Designing a minibinder for a Coprococcus HPr protein

The target is an HPr family phosphocarrier protein from Coprococcus: MVERKVKVAIPCGIHIRPAGIISHTANGFKADSRIIFGYHVINTASILNLVASGIHCGDIVSVECEGPDEQAALDGITSVLEDSTIQQ

The starting binder is: SYATMEDLIDLLTELIDKAKSGEATKKEIEAIVARIREAVEELEENMDEDNPDAEFVAFIKNQLENSKDAIEFAEKLAKLV

This is the structural model for those sequences.
Amino acid sequence: MVERKVKVAIPCGIHIRPAGIISHTANGFKADSRIIFGYHVINTASILNLVASGIHCGDIVSVECEGPDEQAALDGITSVLEDSTIQQ
Amino acid sequence: SYATMEDLIDLLTELIDKAKSGEATKKEIEAIVARIREAVEELEENMDEDNPDAEFVAFIKNQLENSKDAIEFAEKLAKLV
Repeated sequence: MVERKVKVAIPCGIHIRPAGIISHTANGFKADSRIIFGYHVINTASILNLVASGIHCGDIVSVECEGPDEQAALDGITSVLEDSTIQQ
Repeated sequence: SYATMEDLIDLLTELIDKAKSGEATKKEIEAIVARIREAVEELEENMDEDNPDAEFVAFIKNQLENSKDAIEFAEKLAKLV
């Protein structure tokens, strides 16, 4: 299992379009992935979980990935969360 | 061809933006919701049962079914974010 703390840079936060990007990125890997935000555990494969998470730009979250490609999954998901060019 | 998840996400994003702006007419909202209804139907017919997006498509369908009209649906979606 690998993990990294990330400051979310998506200007609109995790709205439907960013949630779709995160989910499809995570689903491209064999690893299981989740976002930890406060006491909440968010399944990255679920667009609904992501939208309902309440995560906004500037929030600090932890990303956890576990599987054969866990480091590639972590790099991919954190890259999306840190991408300040993502628009709704 | 038939609708993709990208098509559905684009339509939902447009609907939310118009609902929040307050500048859209009722007719414009109804037209977008009709397209969302079509996209949901096409996605359900063509998605594999194990597709991880199936949960989200089912959620949108349920919100459509439990809304009295297109305006209520748009307002519910705008509150998700």

Every structure and outcome here is a computed prediction, untested by experiment.

True or false: does I9L/D10Y strengthen binding to the target? False; predicted binding gets much weaker, so the starting design remains the incumbent, the best so far. Tyr10 gives up Asp10's salt bridge to target Arg17, and position 9 trades Arg17 for target Ile47. Losing the charge pair may hurt, but neither replacement is tested alone.

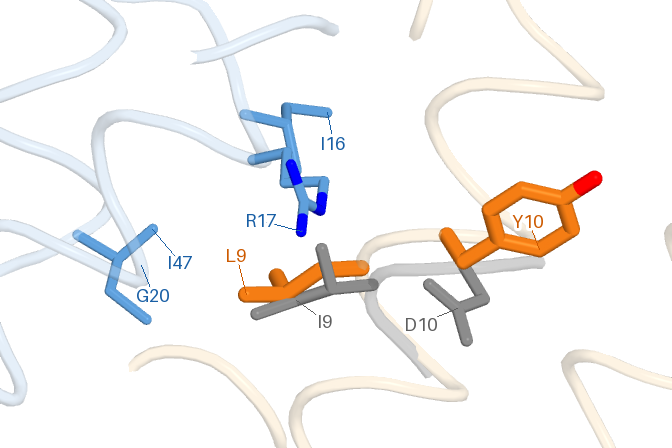
I9L/D10Y, with old side chains gray, new ones orange, and target Ile16, Arg17, Gly20 and Ile47 blue. Only one of the repeated predictions is pictured each time, with dashes for its possible hydrogen bonds; only those that persist from model to model count as bonds in the text.

How would D53K change the binder's engagement with the target? It sharply weakens modelled engagement and is dropped. Asp53, in a binder loop, hydrogen-bonds to target His24, whereas the lysine variant cannot be placed reliably. A long, positive side chain seems unsuited here.

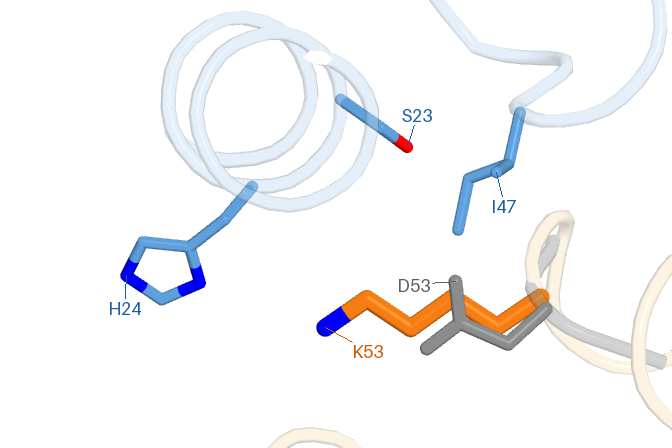
D53K beside target Ser23, His24 and Ile47.

How does V81L compare with the incumbent? It is predicted to outperform it by far, and takes over. The binder's terminal Val81 rests against target His15. Leu81 makes backbone hydrogen bonds to His15 and the main chain of target Ile16, and packs against Ile16 and target Val51. The longer hydrophobic side chain probably seats the terminus where its backbone can pair.

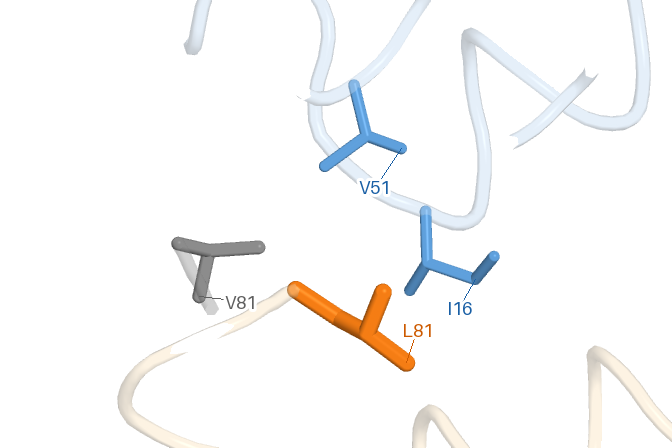
V81L near target Ile16 and Val51, with the old binder laid onto the new pose.

True or false: would T13G/D53N/A70D cost the binder some binding? False; it gains predicted binding and is carried forward. In the first helix, Gly13 exchanges threonine's packing for a backbone hydrogen bond to target Arg17, which loses its salt bridge to binder Asp10. Where Asp53 now only grazes the target, Asn53 hydrogen-bonds to target Ser23 and the backbone of Ala45 and Ile47. An amide can donate hydrogen bonds as well as accept them, which may help, although the credit cannot be divided. Binder Asp70 makes no lasting contact.

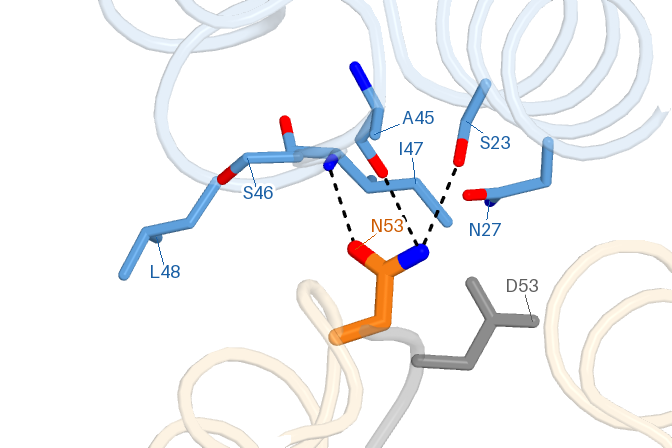
D53N among target Ser23, Asn27, Ala45, Ser46, Ile47 and Leu48.

Would D17K/N53F/L81V compromise the binder's hold? Yes, the predicted hold suffers badly, and the variant is discarded. No dependable pose emerges. The replacements remove Asp17's salt bridge to target Arg17, Asn53's polar bonds and Leu81's reach, and any of these could matter.

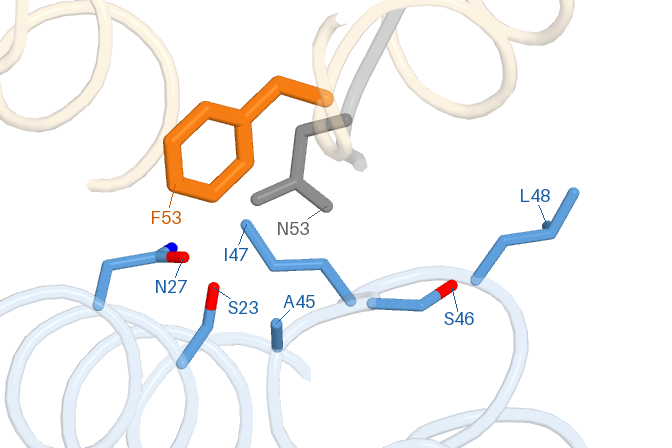
N53F laid onto the earlier pose, near target Ser23, Ala45 and Ile47.

Does E23K/R35E/L81V bring stronger binding than the incumbent's? No, computed binding weakens, and the incumbent stays. Binder positions 23 and 35 have no stable target contact before or after. Val81 abandons leucine's hydrogen bonds and packing to lie against target His56, making it the likeliest cause.

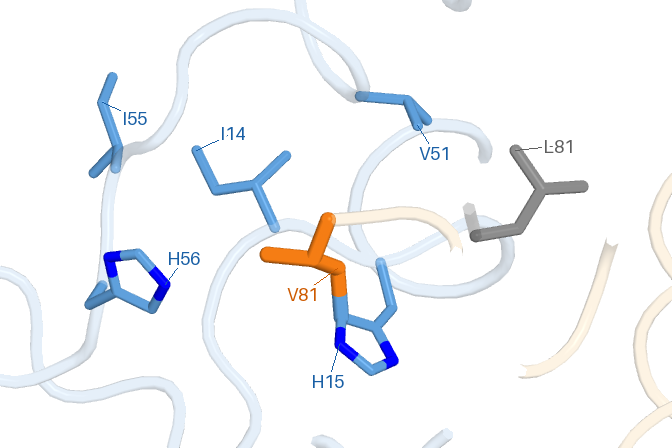
L81V near target His15, Val51 and His56, with the old binder laid onto the new pose.

True or false: does I9V/E23K strengthen binding? True, predicted binding improves, and both replacements are kept. Val9 retains target Ile16 and Gly20 while releasing Ile47, and binder Lys23 stays out of contact. The smaller side chain may fit more comfortably against the target helix, though its effect is not isolated.

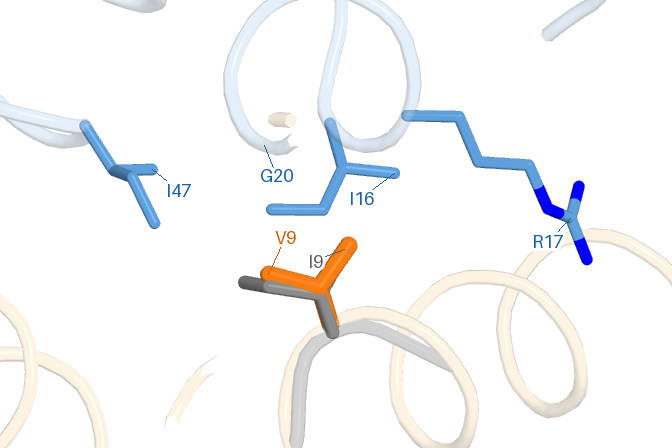
I9V against target Ile16, Arg17, Gly20 and Ile47.

How would E14Y/N53S change engagement? It greatly weakens modelled engagement and is set aside. Binder position 14 only brushes target Arg17 either way. Ser53 loses asparagine's hydrogen bonds and scarcely reaches target Ala45, suggesting that serine, though polar, is too short.

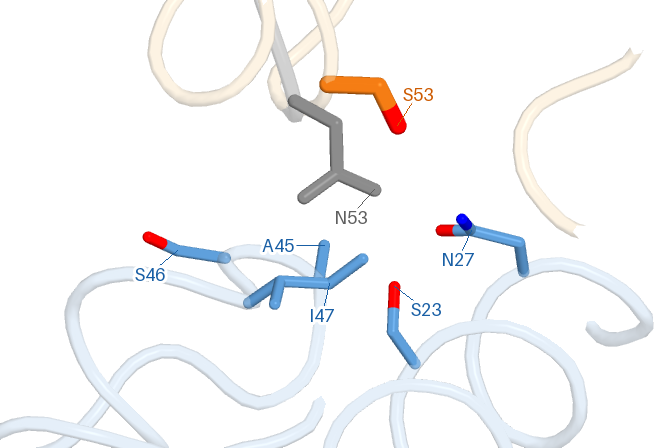
N53S beside target Ser23, Ala45 and Ile47.

How does E14R/E55I/F56W measure up to the incumbent? It is predicted to fall far short and is not kept. Binder Arg14 remains peripheral. In the third helix, Trp56 keeps phenylalanine's partners, target Ile16, Ile47 and Leu48, but Ile55 and binder Phe59 no longer pack against Leu48. The bulkier ring may disturb the fit on this hydrophobic patch, though the other replacements could contribute.

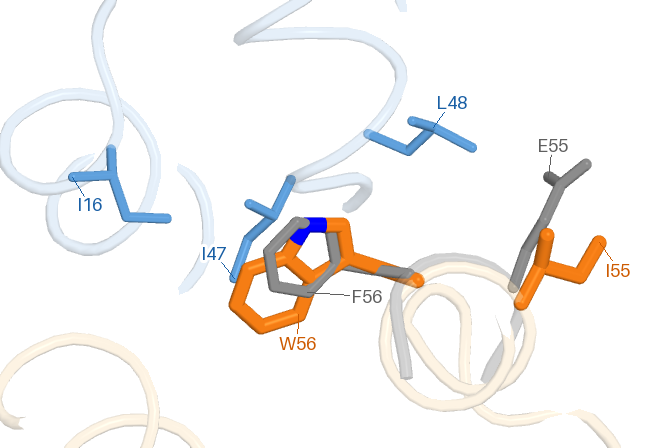
E55I/F56W against target Ile16, Ile47 and Leu48.

True or false: would K20I cost some binding? False; predicted binding is retained, without a gain that would displace the incumbent. Lysine and isoleucine alike merely skim target Gln88 from the binder's first helix, so little seems at stake.

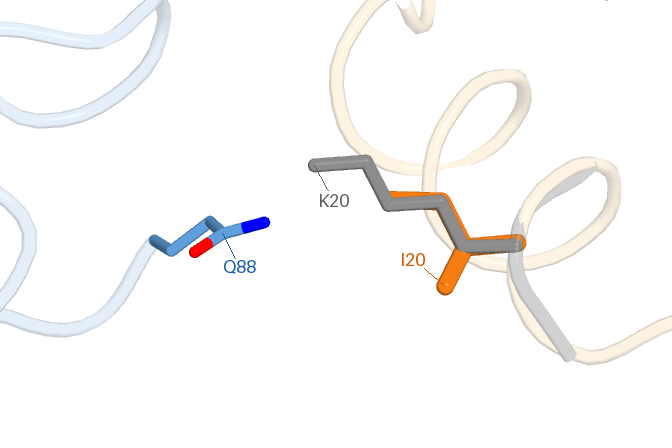
K20I near target Gln88.

Would V9Y/D17Y/N53R compromise the hold? Yes, severely in the prediction, so the incumbent stands. The variant has no trustworthy placement. Large side chains could crowd the sites of binder Val9 and Asn53, and Tyr17 cannot form a salt bridge with target Arg17, but these causes cannot be separated.

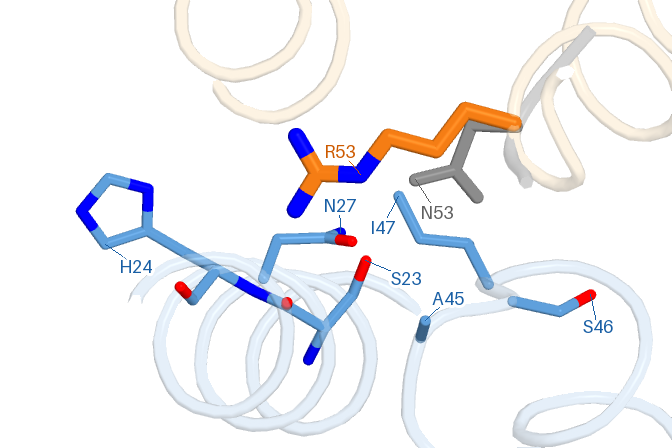
N53R laid onto the earlier pose, near target Ser23, His24, Ala45 and Ile47.

Does V9M/E14K bring stronger binding? No, computed binding weakens greatly, and the variant is dropped. Met9 shifts from target Gly20 to Ile47, while Lys14 hardly meets target Arg17. Binder Glu6 loses its hydrogen bond to target His24, as does binder Gly13 to Arg17. The longer methionine may be pushing the first helix out of position.

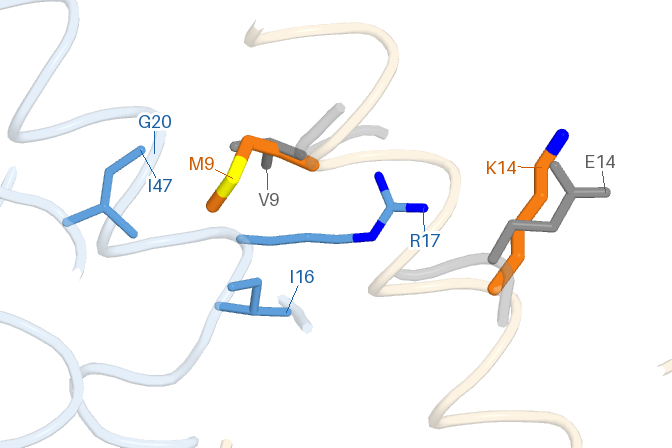
V9M/E14K with target Ile16, Arg17, Gly20 and Ile47.

True or false: does D10K strengthen binding? False; predicted binding is essentially unchanged, and Asp10 stays. By now it only grazes target Arg17, whose salt bridge is with binder Asp17. That probably explains why Lys10, with no lasting contact, is tolerated.

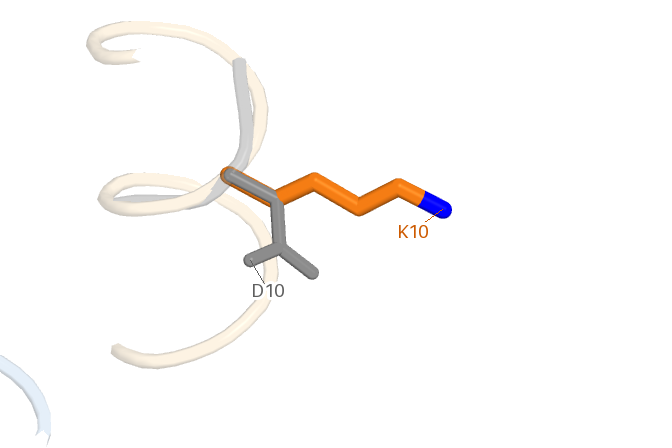
D10K, with no target residue close enough to draw.

How would K20L/F59E change engagement? It leaves modelled engagement about the same and is not adopted. Leu20 loses a faint contact with target Gln88, and Glu59 gives up phenylalanine's packing against target Leu48. That packing appears dispensable.

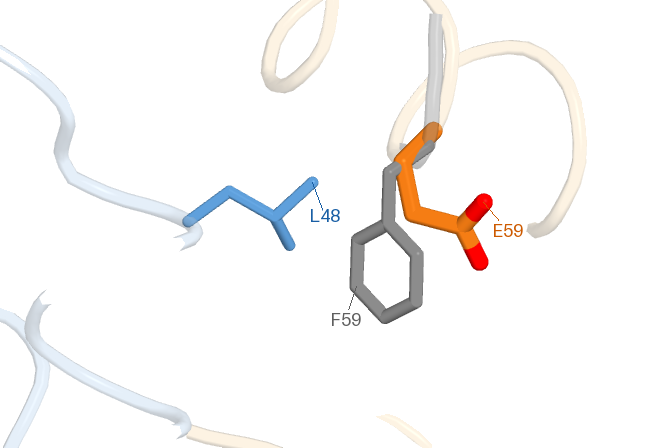
F59E near target Leu48.

How does F56Y/F59I fare against the incumbent? It is expected to underperform by a wide margin and is rejected. Both positions keep their target partners, yet binder Leu81 loses its packing and backbone pairing with target Ile16. Since position 59 tolerates glutamate, suspicion falls on Tyr56, whose hydroxyl may sit poorly on a nonpolar surface.

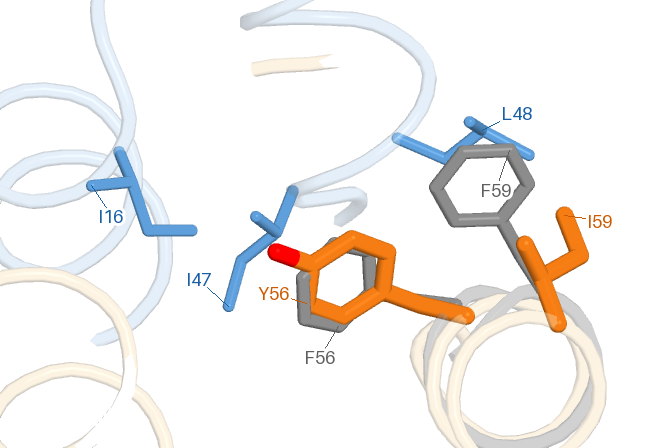
F56Y/F59I against target Ile16, Ile47 and Leu48.

True or false: would P52H cost some binding? False; computed binding holds about level, and Pro52 stays. In the binder's loop, His52 preserves the contact with target Ala45 and adds a hydrogen bond to target Asn43. The contacts do not explain why this brings no gain.

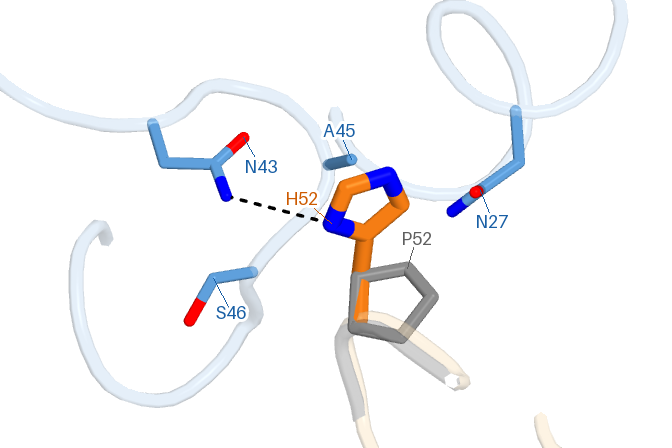
P52H beside target Asn27, Asn43, Ala45 and Ser46.

The best design overall, predicted to bind far better than the start, carries I9V/T13G/E23K/D53N/A70D/V81L: SYATMEDLVDLLGELIDKAKSGKATKKEIEAIVARIREAVEELEENMDEDNPNAEFVAFIKNQLENSKDDIEFAEKLAKLL

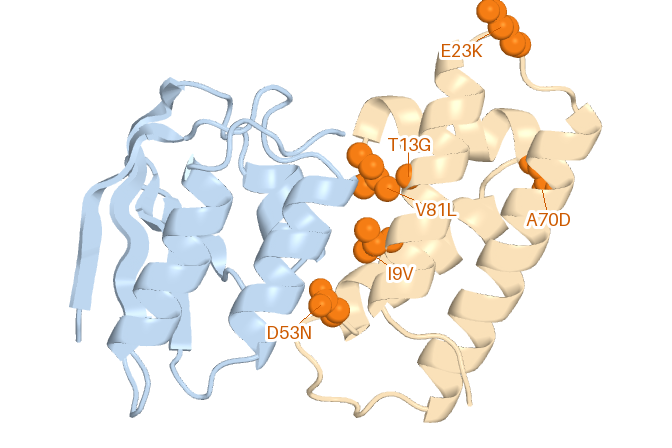
The final complex, with the target pale blue, the binder pale orange and side chains that differ from the start as orange spheres.

The predictions favor a binder that covers target Ile16, Ile47, Leu48 and Val51 with well-fitted hydrophobic side chains and adds hydrogen bonds around them. Leucine at binder position 81 has the clearest support, combining packing with backbone pairing. Phenylalanine appears to suit 56, and asparagine 53, where it bonds to target Ser23 and the target backbone. Along the binder's first helix, the favored arrangement has small residues at 9 and 13, Glu6 facing target His24, and Asp17 facing target Arg17.

The predictions argue against lysine at binder position 53 and valine at 81. On evidence from combined replacements only, they also disfavor serine or bulky residues at 53, leucine, methionine or tyrosine at 9, larger or more polar rings at 56, and losing the acid at 17. In the final binder, positions 10, 20, 52 and 59 appear more forgiving, though no replacement tried there improves predicted binding.